Side-chain changes in a minibinder against a Halococcus output domain

The site on this halobacterial output domain-containing protein from Halococcus posed a mixed chemical problem. Leucine, isoleucine and phenylalanine side chains lay among acidic residues and an arginine, so a binder had to cover nonpolar surface while accommodating charges of both signs. All structures and outcomes below were computed, and none was confirmed by experiment.

Target sequence: MTEPRGETITFDIAAGDEHAELELPRALVAALADETDSAPDVVADIAQFDCTRRAYEMDADETAATESIEHDALVLFEDHFGVAFESLIDAEE

Starting binder sequence: SSIAEELLRRFREVARERDETLREFRENNGDDEESRREEAFIKLIFAVMMIRIVKAIAKEEAQ

Folding the sequences together gives this model.
Amino acid sequence: MTEPRGETITFDIAAGDEHAELELPRALVAALADETDSAPDVVADIAQFDCTRRAYEMDADETAATESIEHDALVLFEDHFGVAFESLIDAEE
Amino acid sequence: SSIAEELLRRFREVARERDETLREFRENNGDDEESRREEAFIKLIFAVMMIRIVKAIAKEEAQ
């Protein structure tokens, strides 16, 4: 049988009445966290950042649905981090 | 502020380093399962570094 070698931490991720569990190595979460992050903050930050970058890389001109997804992701990124995603990547040449 | 501008420059520098590191990794490795896992870890480490800079920018602008 294959088991983790070190301690783990389990997150309960809820959306309304639905739940999922995420189990991660405790040492990994500690390595990814800065001094002010809680363990759930680490997961939330990564998910928000990566999901927004993926949404931004979608071609918004393909469908109205992808444009709406990108718009909402950008709004929620700014709500979460306090910085507009586009201000991070949009530099005048 | 000049601090926020410096942080933004650092964010973009880290992003360029990420792209260069991934390009070099892909040139020197195949697409087997172990290589894909290592590439994903590299992406994760850079994402965390960039997130930390974003939070620093937000804190600076809130002052």

The starting binder had 63 residues and met the target with two helices. Each variant was made from the running best and compared with it.

(1) A47W lowered predicted affinity, and the starting design remained the running best. Binder A47, in helix 2, had only grazed target F49. The tryptophan variant could not be placed reliably on the target, so its contacts were unknown, but the large indole ring may have needed more room than was available.

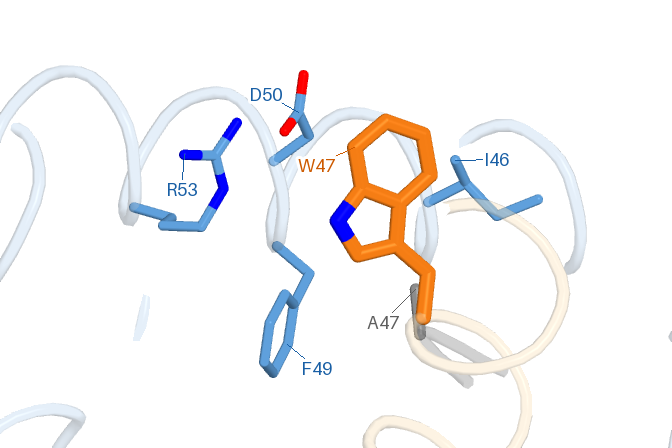
A47W near target I46, F49, D50 and R53, with the old side chain in gray, the new one in orange and target residues in blue. The close-ups each come from a single predicted structure, whose polar contacts are dashed; the description keeps to bonds found in a majority of the models.

(2) With R18M/V54F, predicted affinity was much lower, and the pair was discarded. Binder R18, in helix 1, had lain near the like charge of target R53, while binder V54, in helix 2, had packed against target F81, V83 and L88. No dependable binding pose emerged. Crowding by phenylalanine was plausible, although the loss of the arginine could also have contributed.

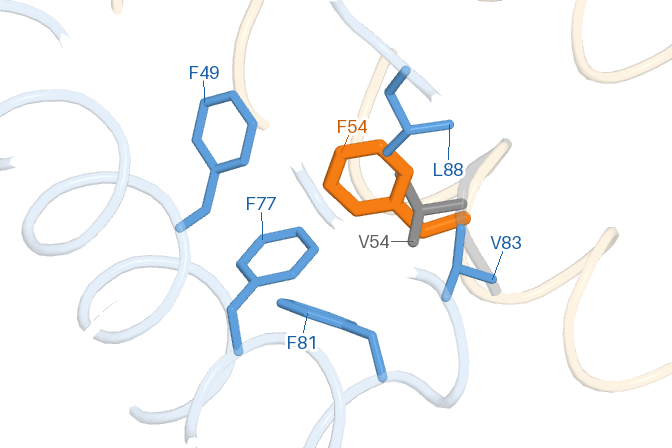
V54F among target F49, F77, F81, V83 and L88.

(3) L44Y/I51F gave much lower predicted affinity and was not kept. On helix 2, binder L44 had rested against target L32 and I46, and binder I51 against target D45, I46, F49 and F81. The variant's placement was uncertain. Rigid aromatic rings may have fitted poorly where aliphatic side chains had lain, but neither change was tested alone.

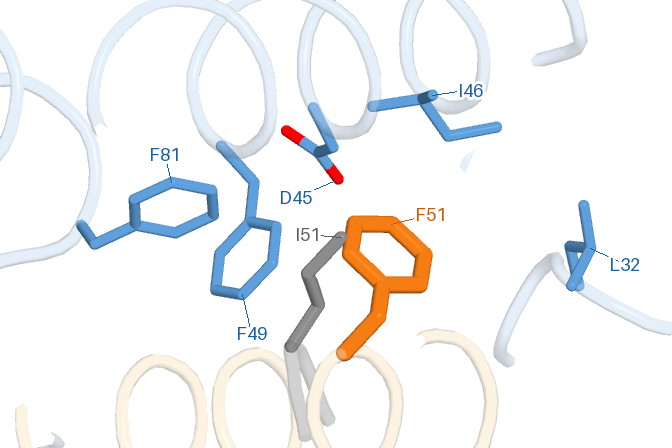
I51F beside target L32, D45, I46, F49 and F81.

(4) Predicted affinity was much lower for R12H/K55R/E61D, which was dropped. Binder R12, in helix 1, had hydrogen-bonded to the backbone of target S87 and L88. In helix 2, K55 had formed salt bridges with target D37 and D45, and E61 had brushed target G82 and V83. Histidine has less reach than arginine, and the other changes preserved charge while altering shape, but without a reliable pose the cause remained open.

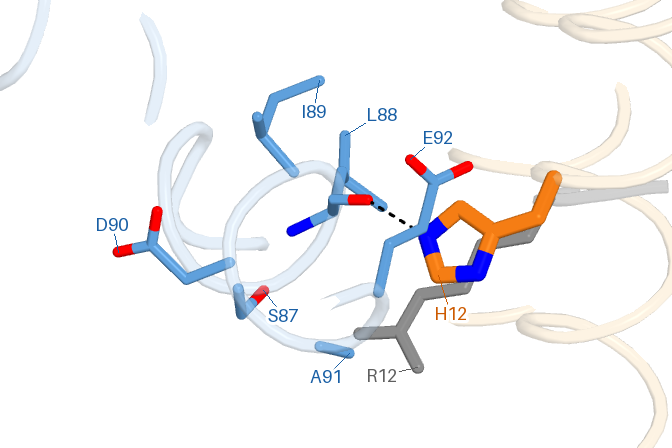
R12H alongside target residues S87 through E92.

(5) R12Y/I57D also left predicted affinity much lower and was set aside. The changes removed the binder arginine that bonded to the target backbone and put a carboxylate where binder I57, in helix 2, had covered target V83. No trustworthy complex was obtained. Either lost hydrogen bonds or a charge against nonpolar surface could have been responsible.

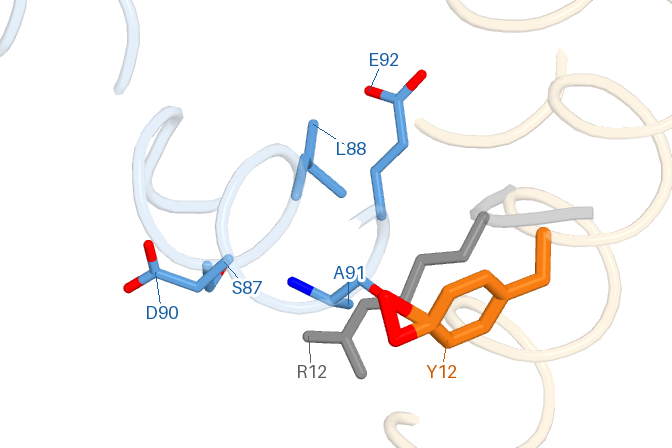
R12Y near target S87, L88, D90, A91 and E92.

(6) For F11I/F41H/V48K, predicted affinity was much lower, leaving the starting design in place. Binder F11, in helix 1, had packed against target F49 and L88, and binder V48 against target L32 and I46, while binder F41 had made no consistent contact. The pose became uncertain, perhaps because one nonpolar contact lost its ring and another received a charge.

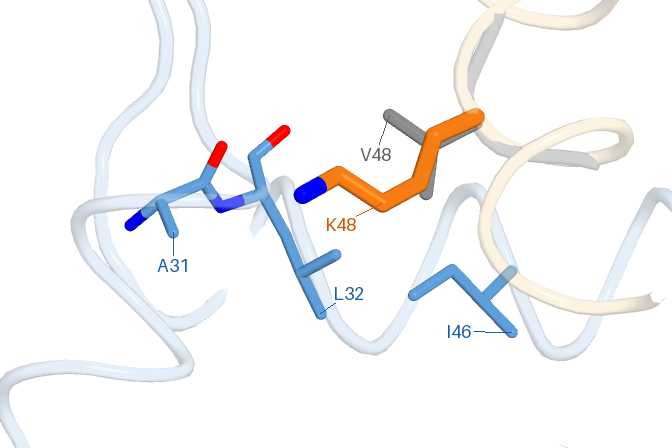
V48K near target A31, L32 and I46, with the variant overlaid on the earlier design's pose.

(7) K43E gave higher predicted affinity and became the running best. The binder's lysine, in helix 2, had made no lasting contact, whereas the glutamate lightly touched target R53. Binder L44 lost its contact with target L32, and binder R52 its hydrogen bond to the backbone of target A33. A more favorable charge near target R53 probably outweighed these losses, although no salt bridge appeared in this model.

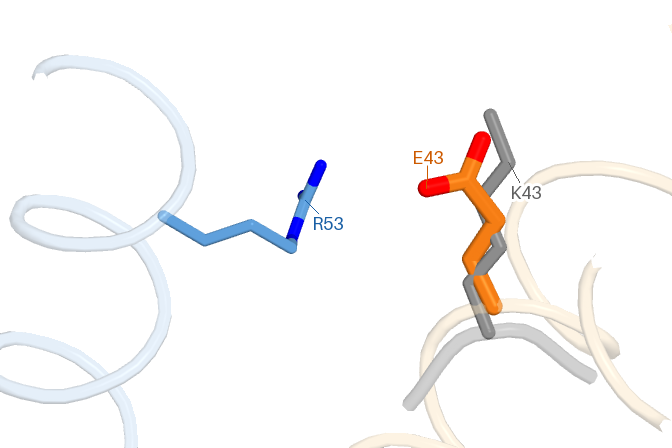
K43E next to target R53.

(8) Predicted affinity was higher again with A15S/M50R, and both changes were carried forward. Binder position 15, in helix 1, had no stable target contact before or after. In helix 2, R50 lay against target F49 as methionine had, despite bringing a positive charge near target R53. Binder L44, A47 and I51 gained packing against target I46, F49 and F81, respectively. This suggested a better-seated helix, though the gain could not be assigned to either change.

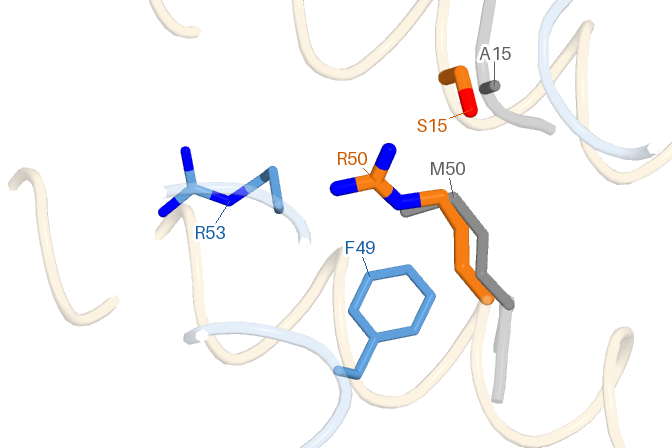
M50R and A15S, shown with target F49 and R53.

(9) R18Y/E43K made predicted affinity much lower and was rejected. In the running best, binder R18 had a salt bridge with target E57, and binder E43 had one with target R53. Tyrosine made no steady contact, and lysine lay near the like charge of target R54. Losing both ion pairs and adding a repulsion probably accounted for the decline.

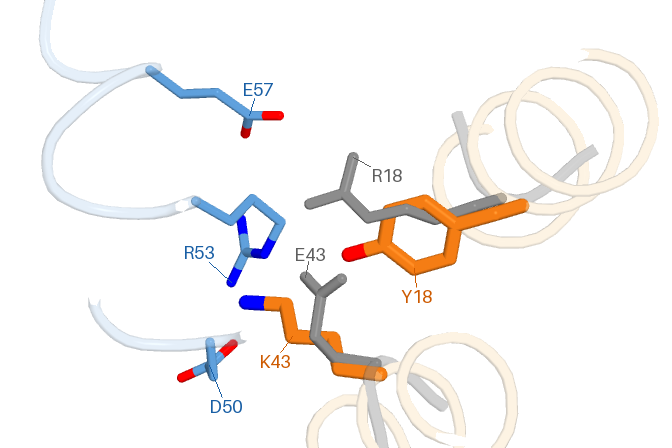
E43K and R18Y with target D50, R53 and E57.

(10) E43P/R50L resulted in lower predicted affinity and was not retained. Proline still touched target R53 but could not form the salt bridge, and it may have strained helix 2. Leucine kept the contact with target F49 and removed a like charge near target R53, while binder L44 lost its packing on target I46. Any relief from repulsion was apparently too small to compensate.

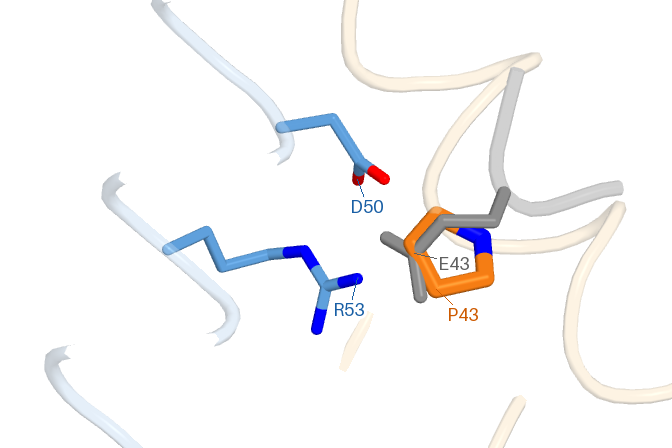
E43P close to target D50 and R53.

(11) L8K/I51V/E61M had higher predicted affinity and replaced the running best. In helix 1, binder position 8 shifted its contact from target L88 to S87, and binder R12 lost its hydrogen bonds to their backbone. The smaller V51 kept target D45 and F49 but gave up I46 and F81, while binder M61 only skimmed target G82 and V83, as glutamate had. Binder V54 gained packing against target F77, and binder K55 against target D45. Valine may have let helix 2 settle more favorably, but its effect was not isolated.

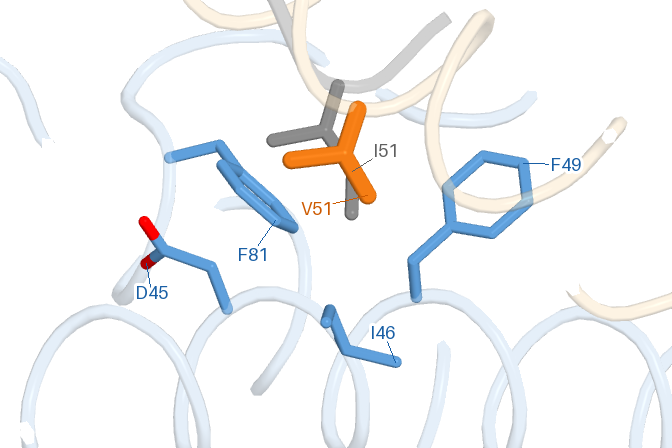
I51V with target D45, I46, F49 and F81.

(12) Under V48M/K55V/M61H, predicted affinity was much lower, and the changes were discarded. Binder K55 had paired with target D34, D37 and D45 and leaned on target F81, whereas valine retained only packing against D45. Binder M48 still met target L32, and H61 remained peripheral. Other contacts shifted, including a new hydrogen bond from binder K59 to target T36, but removing the positive charge from the aspartate cluster was the likeliest cause.

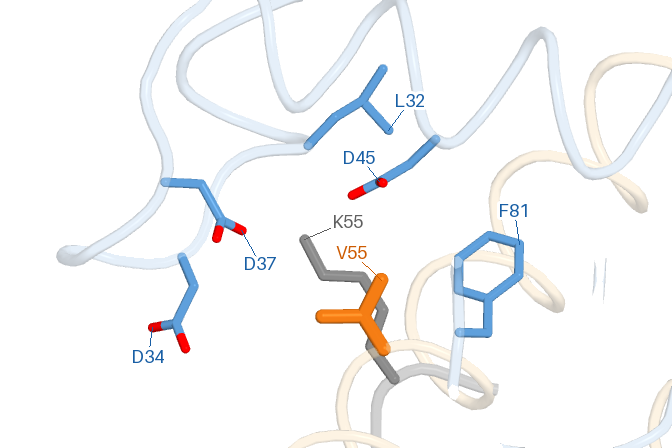
K55V facing target L32, D34, D37, D45 and F81.

(13) E43Q/K59R yielded lower predicted affinity, so the running best stood. Glutamine replaced the salt bridge to target R53 with a hydrogen bond and removed a like charge near target D50. Near the end of helix 2, binder R59 formed a salt bridge with target D34, which lysine had scarcely reached. The result suggested that the ion pair at binder position 43 was worth more than these gains.

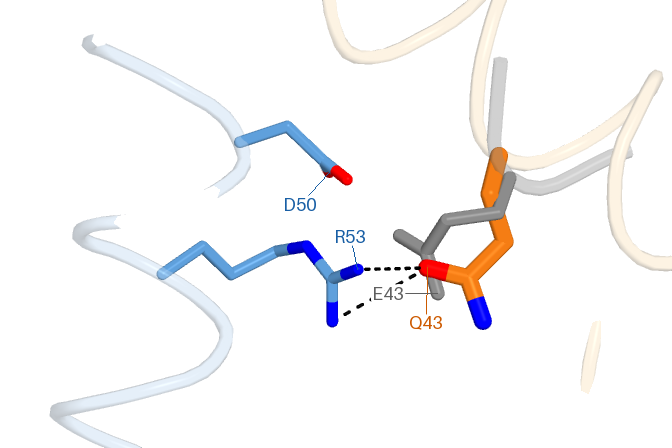
E43Q beside target D50 and R53.

(14) R50V alone gave much lower predicted affinity and was dropped. Valine still touched target F49 and removed the like charge near target R53. However, binder R18 lost its salt bridge with target E57, and binder E43 and A47 lost packing against target R53 and F49, respectively. Binder R12 regained a hydrogen bond to the backbone of target L88. The arginine at position 50 thus seemed to support neighboring contacts in a way that a short, branched side chain could not.

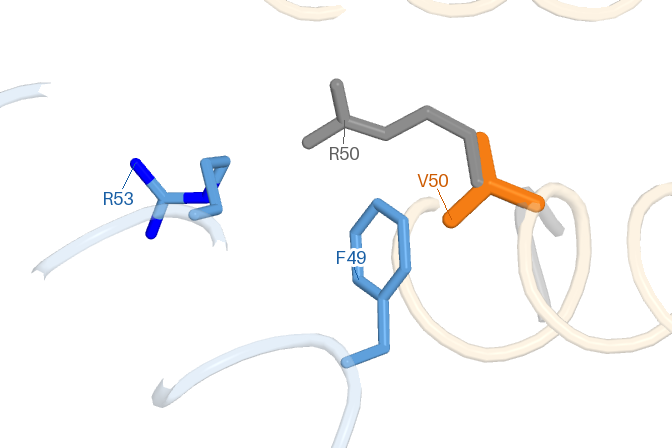
R50V with target F49 and R53.

(15) Predicted affinity was much lower with R12V/V51F/R52F, and none of these changes was kept. Binder R12 had by then been lying against target I89 and A91 and hydrogen-bonding to the backbone of D90. Valine touched target A91 and E92 but lost that bond. Binder F51 added a contact with target I46, and F52 met target L32 as arginine had, while binder E43 lost packing on target R53. The missing hydrogen bond or displacement by the new rings may have outweighed the added nonpolar contact.

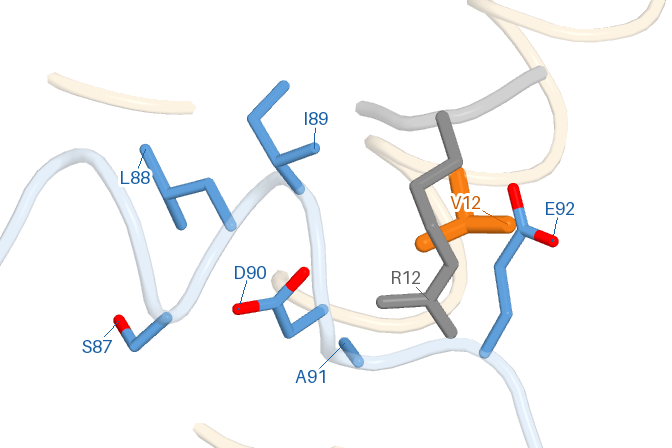
R12V along target residues S87 through E92.

(16) K8R/F11I/E43K showed much lower predicted affinity and was set aside. Binder K8 had touched target S87, binder F11 had spanned target F49 and L88, and binder E43 had paired with target R53. The variant had no reliable pose. The charge reversal and the loss of the aromatic ring were both plausible causes, and each had appeared in an earlier unfavorable combination.

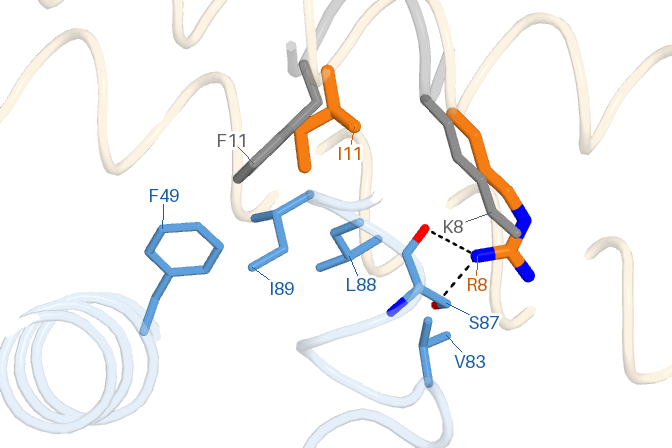
K8R and F11I with target F49, V83, S87, L88 and I89.

(17) With E43Q/R50K, predicted affinity was much lower, and the running best was unchanged. Glutamine made only glancing contact with target R53 and R54. Lysine stayed against target F49, but binder R18 lost its salt bridge with target E57. The decline exceeded that of E43Q/K59R, hinting that lysine could not stand in for arginine at binder position 50, although the variants also differed at position 59.

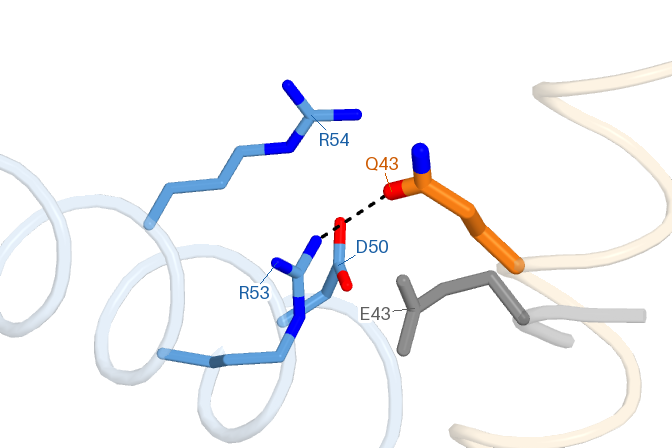
E43Q near target D50, R53 and R54.

The best design overall was variant 11, which carried L8K/A15S/K43E/M50R/I51V/E61M. Its predicted affinity was much higher than that of the starting design, and its interface was modelled with confidence.

Final binder sequence: SSIAEELKRRFREVSRERDETLREFRENNGDDEESRREEAFIELIFAVMRVRIVKAIAKEMAQ

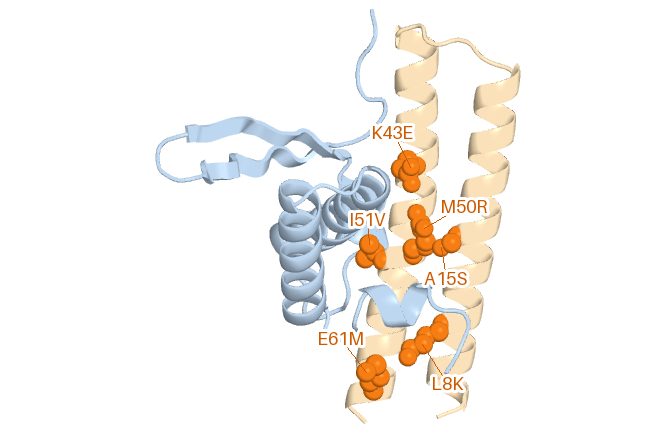
The whole final complex, with the target in pale blue, the binder in pale orange and side chains that differ from the start as orange spheres.

The predictions favored a nonpolar center of modestly sized helix 2 side chains. Binder A47 and V51 lay against target F49, V48 against target L32, V54 among target F77, F81, V83 and L88, and I57 against target V83. From helix 1, the ring of binder F11 covered target F49 and L88.

Around this center, the predictions favored glutamate at binder position 43 for target R53, lysine at 55 for target D34, D37 and D45, and arginines at 18 for target E57 and at 12 for the target backbone near D90. Arginine was also preferred at binder position 50, against target F49, despite the nearby target R53. They disfavored aromatic rings at binder positions 47, 51 and 54, charges at 48 and 57, loss of the ring at 11, a neutral or positive residue at 43, and valine at 50 or 55. Only A47W, K43E and R50V were tested singly, so the other preferences were inferred from combined changes and modelled contacts.